Mutating a minibinder against a plant SKP1-like protein

Target, an SKP1-like protein from green plants: MSSATKITLKSFDGKAFEVDEAVAMQSHTIKYMIEDNCADNGIPIPNVSGKILAKVIEYCEKHVEAAAATDDKDLKAWDADFANVDQATLYDLLMAANYLDIKNLLDLTCQTVADMIKGKSPEEIRKIFNIKNDFTPEEEEEIKKENKWAFE

Starting binder, 66 residues: QEKKIKKAIEEVKKEFKKGPKDPLAKDFFEIVLQMNRKFRKEGDPQIGQLVIILARILSIILKELQ

In silico complex, binder last:
């Protein structure tokens, strides 16, 4: 049975990738677009660079391939190596996995980030996630009052 | 999106109540709550996505402290 259907994915910076439909279906976000016939002119992927989209596609291709295989120990080692990337790339992969709703990639990246940030200060965490600390002392006090059980 | 945020934050609260009080986890939880407050004020879906992510990561950290 032919599975020659190709889906075109377009990064925000203009790179186009043709992938097998089975690979694209790893993303529930893309799956819904295909099922709604919204893939005819390529599916734009906002806020995901071509560099990061290529890595996401690599992950999805490996996992489609592995579904046909019987040895998942190699897959776990492959995933660990795949996530062994610099912090900026890891953050971008996490955000892409969340937008694209790729559960196993999101789980992998969230666990990797959790391991990385264990014990870090709030300032370091804000820097990793590009969060501006623009809350007033009054707003901070309100949050602590609303959640006194956690902050006492 | 709002349903997912609520579920993620409730999971954090559950894990907080089960485990030891870790000062850095408290600080991280404050960041989650601040971003949720910002999401409620602004309605930006990207902020909502960040809240879900932060809550999920914090839940992982809290489970591993136990």
């Amino acid at each position: 049975m032919s599975s020659a259907t190709k889906i075109t994915l377009k990064s925000f910076d203009g790179k186009a990738f043709e992938v097998d439909e089975a690979v694209a279906m790893q993303s529930h976000t893309i799956k819904y677009m295909i099922e709604d016939n919204c893939a005819d002119n390529g599916i734009p992927i906002p806020n995901v660079s071509g560099k990061i989209l290529a890595k996401v596609i690599e992950y999805c291709e490996k996992h489609v391939e592995a579904a046909a295989a019987t040895d998942d120990k190699d897959l776990k080692a492959w995933d660990a190596d795949f996530a062994n990337v610099d912090q900026a790339t890891l953050y971008d992969l996490l955000m892409a996995a969340n937008y694209l709703d790729i559960k196993n990639l999101l789980d992998l990246t969230c666990q990797t980030v959790a391991d990385m940030i264990k014990g870090k200060s709030p300032e370091e965490i804000r820097k990793i996630f590009n969060i501006k600390n623009d809350f007033t002392p009054e707003e901070e006090e309100e949050i602590k009052k609303e959640n006194k059980w956690a902050f006492e | 999106q709002e349903k997912k945020i609520k579920k993620a934050i409730e999971e954090v609260k559950k894990e907080f109540k089960k485990g030891p009080k870790d000062p850095l986890a408290k600080d991280f939880f404050e960041i989650v709550l601040q971003m949720n407050r910002k999401f409620r004020k602004e309605g930006d879906p990207q902020i909502g996505q960040l809240v879900i992510i932060l809550a999920r990561i914090l839940s992982i950290i809290l489970k591993e402290l136990q």

The site was a largely helical surface of the target. Binder helix 3 lay along target residues from L94 to K118, helix 2 crossed those from I117 to F151, and helix 1 met the target's W149. All structures and binding changes here were computed from modelled interfaces rather than measured. Each variant was compared with the parent sequence, meaning the best design up to that point, and every mutation was in the binder.

The first variant combined K26A and I31D. K26 grazed the target's tail, while I31 packed against target P122, I125 and R126. In silico, the pair lowered affinity. A26 touched target F151, and D31 formed a salt bridge with R126 but lost the other contacts, while binder Q34 lost its hydrogen bond to R126. The charge pair probably could not replace the nonpolar packing.

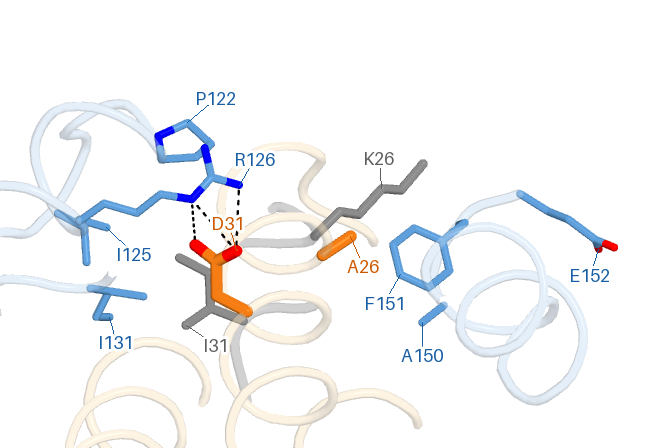
I31D and K26A near target P122, I125, R126 and F151, with old side chains gray, new ones orange and target residues blue. The close-ups each come from a single predicted structure, whose polar contacts are dashed; the text goes by what most predictions agree on, which may be fewer bonds.

K26A was next paired with L54Y, replacing a helix 3 leucine that rested on target F129. The result was predicted to bind more loosely than the parent sequence. Y54 added target I131, but binder F29 and L33 lost touch with target F151. Either mutation could have been responsible.

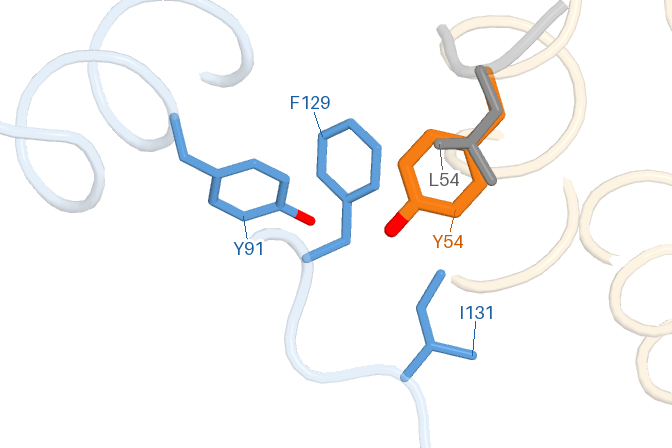
L54Y beside target Y91, F129 and I131.

F16Y, K21L and E30N altered three residues facing the target's tail. F16 packed on target W149, K21 hydrogen-bonded to its backbone, and E30 touched F151 near the like-charged E140. Predicted binding was essentially unaffected. Y16 gained a hydrogen bond to the target's A150 backbone and N30 removed the repulsion, but L21 lost its hydrogen bond, so the effects may have cancelled.

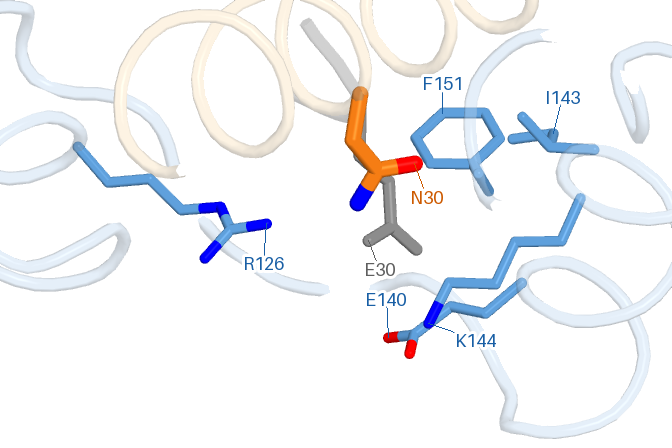
E30N near target E140, I143, K144 and F151.

F28Q, L54A and E64L followed. F28 packed on target I117 and I125, L54 on F129, and E64 made polar contacts with Q111 and K118. In the calculation, affinity fell sharply. No reliable bound arrangement emerged, so new contacts could not be assigned. Weakening several attachment points at once was plausibly too much.

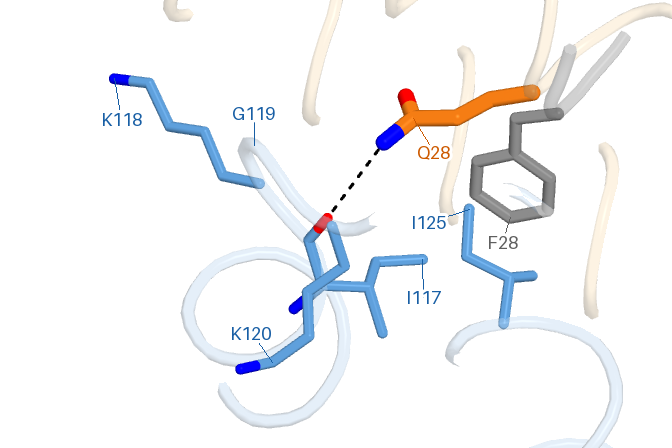
F28Q with target I117, K118 and I125.

L54V and R56H changed the leucine on target F129 and an arginine that lay on L106 and C110 and formed a salt bridge with D107. This variant was modelled as a looser binder than the parent sequence. V54 still reached F129, but H56 kept only C110. The shorter histidine, or valine's poorer fit in a helix, may have contributed.

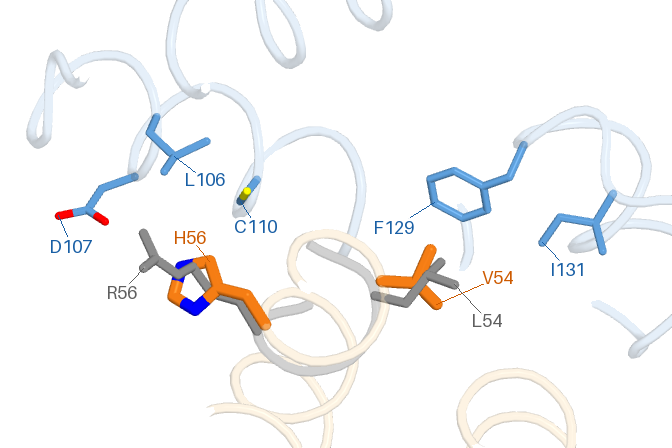
R56H and L54V near target L106, D107, C110 and F129.

Another variant carried K17I, K26Y and I60K. K17 lay on target W149, K26 brushed the tail, and I60 packed on C110, Q111 and A114. Predicted binding suffered badly. Y26 reached target F151, but I17 left W149, and K60 exchanged A114 for a salt bridge with D107. Placing a charge on a largely nonpolar helix face was one likely cost.

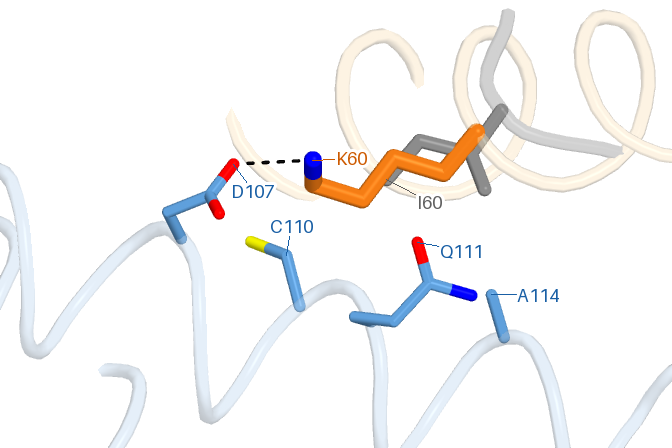
I60K beside target D107, C110, Q111 and A114.

K21R was then combined with L54Y, at the positions touching the target's W149 backbone and F129. In silico, these mutations reduced affinity. R21 preserved the hydrogen bond and Y54 again added target I131, but binder L50 lost both F129 and I131. With both tyrosine variants scoring below the parent sequence, the ring seemed an awkward fit, although it was never tested alone.

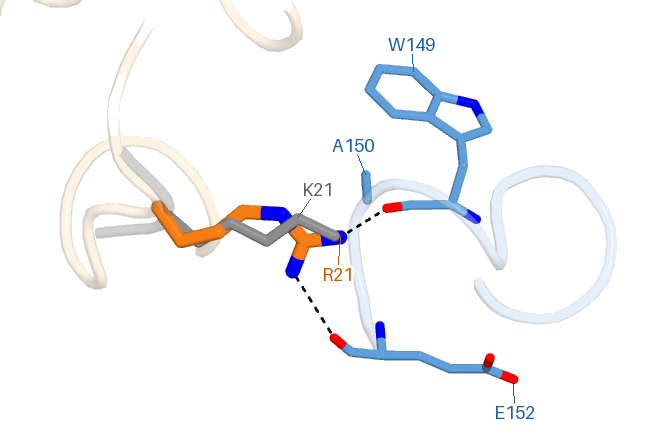
K21R near target W149, A150 and E152.

F16Y returned with L24F. F16 rested on target W149, whereas L24, early in helix 2, only skimmed G119 and K120. The resulting binder was predicted to be tighter and became the parent sequence. Y16 added target A150, and F24 spread across I117, K118, G119 and I125. The larger ring probably covered surface that leucine had left open, though the two mutations shared the credit.

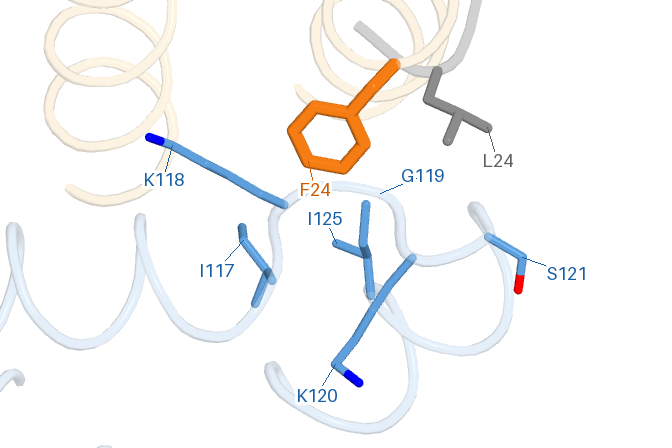
L24F beside target I117, K118, G119, K120 and I125.

The reversion Y16F came with E64P. Y16 touched target W149 and A150, and E64 bonded to Q111 and K118. Computed binding suffered. F16 lost A150, and P64 made no lasting contact with the target. Proline also disrupts helical hydrogen bonding, so the decline did not establish the value of tyrosine by itself.

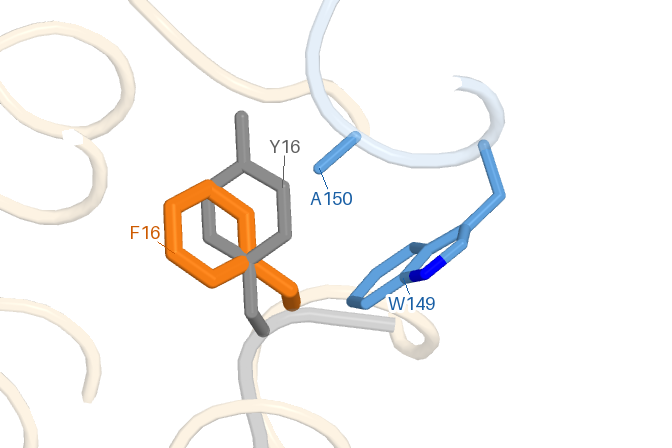
Y16F beside target W149 and A150.

F28L and L33D changed helix 2, where F28 packed on target I117 and I125, and L33 on I143, N147 and F151. In the model, they left affinity about the same. L28 made only faint contact, and D33 traded its packing for a hydrogen bond to N147. The contacts did not explain why so much lost packing was tolerated.

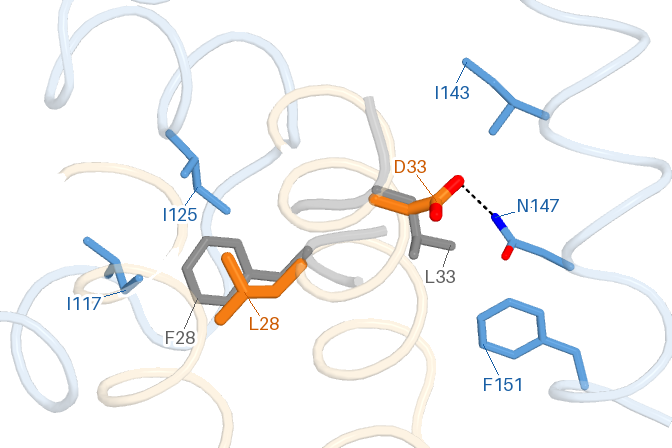
L33D and F28L near target I117, I125, I143, N147 and F151.

E30F was evaluated with I53V. E30 touched target F151, and I53 sat against L94, M95 and N98. This variant was predicted to bind more tightly and became the new parent sequence. F30 packed on target E140, I143, K144 and F151, binder Q34 gained hydrogen bonds to N133 and E140, and V53 lost M95. The broader aromatic contact was the likelier source of the gain, since merely removing the charge with E30N had brought no net benefit in its variant.

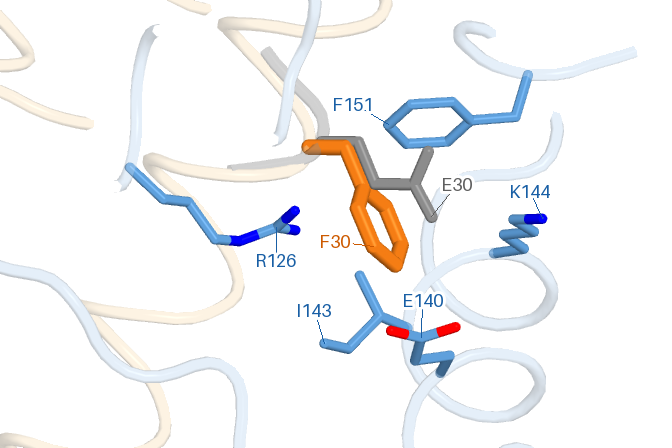
E30F among target E140, I143, K144 and F151.

K21I and F28V replaced a lysine now only grazing target W149 and the ring on I117 and I125. Predicted binding hardly changed. I21 had no persistent contact, and V28 just brushed I125. As with F28L, a smaller nonpolar residue was tolerated, perhaps because binder F24 now covered the same target residues.

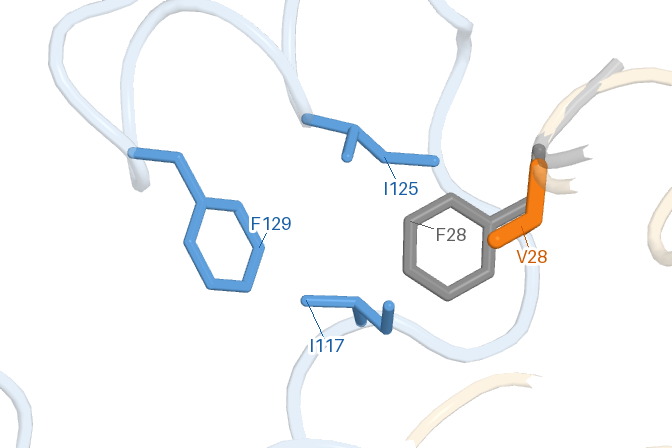
F28V near target I117, I125 and F129.

R37A and Q46Y came next. R37 packed on target F135 and I143 and formed salt bridges with E142 and E146, while Q46 grazed N47. In silico, affinity was little altered. A37 lost the salt bridges, and Y46 hydrogen-bonded to target Y91 and packed on M95. Either these changes offset each other or the salt bridges contributed little.

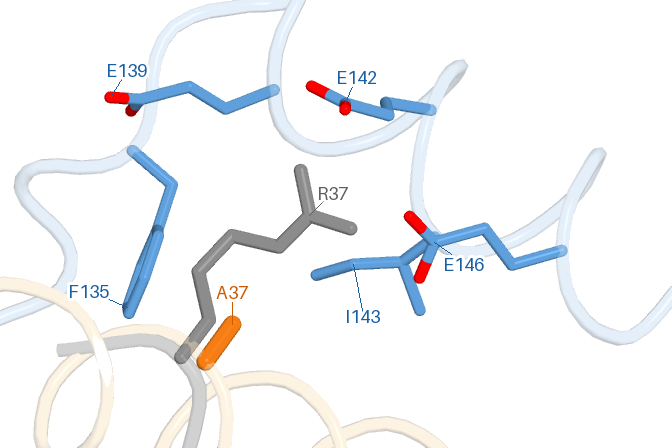
R37A near target F135, E142, I143 and E146.

D22T, L54M and R56K were introduced together. D22, in a loop, had no stable target contact, L54 touched target F129, and R56 lay on L106 and C110 near the like-charged K103. The variant was modelled as a tighter binder and became the parent sequence. T22 remained out of contact, M54 reached both F129 and I131, and K56 kept L106 without the close approach to K103. Tyrosine had also reached I131, so methionine's flexibility may have mattered more than reach alone, but no mutation was isolated.

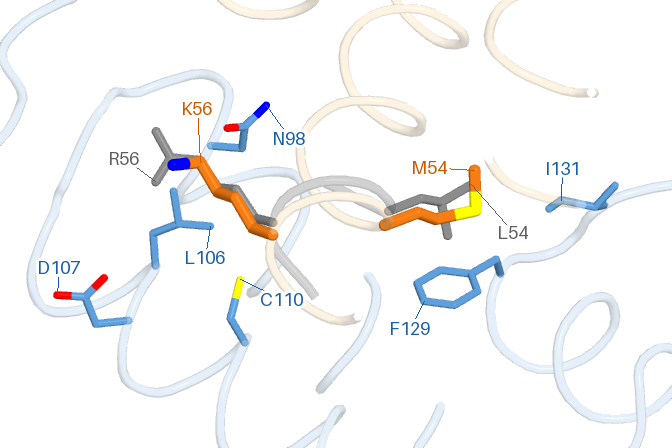
R56K and L54M near target L106, C110, F129 and I131.

K17Y and F24Q replaced the lysine on target W149 and the ring covering I117 through K120 and I125. Predicted binding weakened. Y17 stayed on W149, while Q24 hydrogen-bonded to the target backbone at I117 and K120 but lost I125. Those bonds apparently made a poor substitute for aromatic packing, though K17Y may also have been costly.

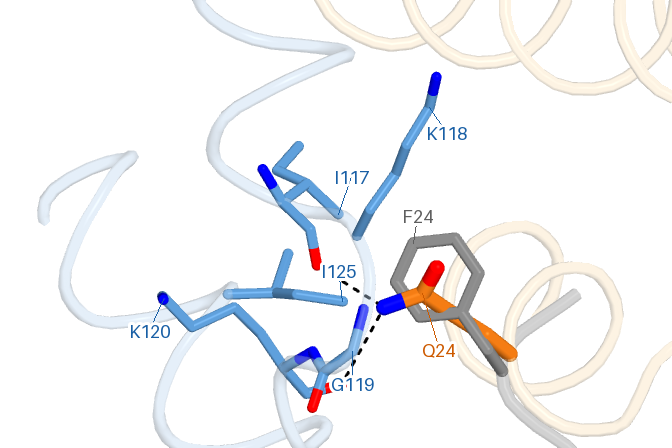
F24Q beside target I117, K118, K120 and I125.

M35L and I61M changed residues resting on target I131 and on A114 and K118, respectively. In the calculation, the pair lowered affinity. L35 kept I131 and M61 added I117, but binder F28 lost target F129 and binder I60 lost A114. Even these conservative mutations may have unsettled neighbouring side chains.

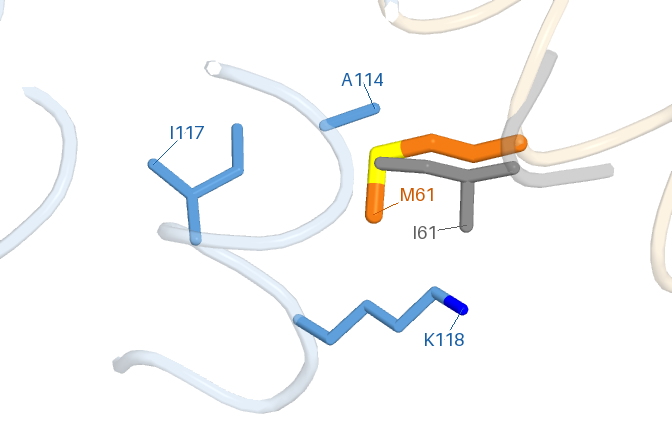
I61M beside target A114, I117 and K118.

The best design carried F16Y, D22T, L24F, E30F, I53V, L54M and R56K, and was predicted to bind far better than the starting binder, with a confidently modelled interface.

Final binder: QEKKIKKAIEEVKKEYKKGPKTPFAKDFFFIVLQMNRKFRKEGDPQIGQLVIVMAKILSIILKELQ

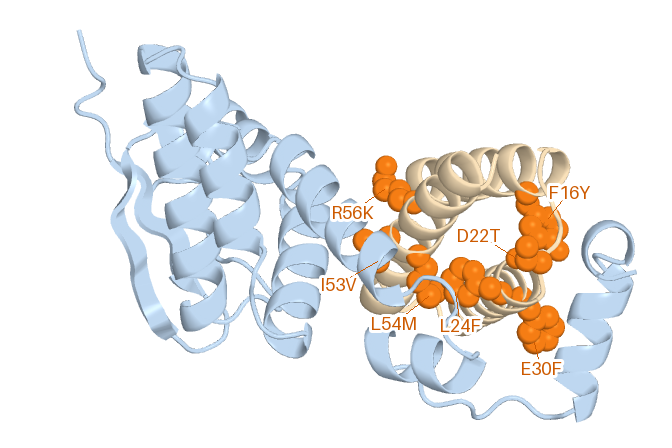
The final complex, with the target pale blue, the binder pale orange and side chains that differ from the start as orange spheres.

For this target, the predictions favored broad nonpolar coverage, although mutations always came in groups. They favored aromatic residues at binder position 16 against target W149 and A150, at 24 against I117 through I125, and at 30 against I143 and F151. Aliphatic residues suited binder positions 31, 57, 60 and 61, facing the target's P122 region and its C110 helix, while flexible methionine suited 54, against F129 and I131. At the edges, the best design kept long polar side chains: binder K17 on target W149, K56 on L106, Q34 bonded to R126, and E64 bonded to Q111 and K118. Binder positions 21, 28, 33 and 37 tolerated some substitutions. The predictions argued against charges at 31 or 60, glutamine at 24, tyrosine or small residues at 54, and proline at 64. A new salt bridge or hydrogen bond bought at the expense of packing never came with a predicted gain.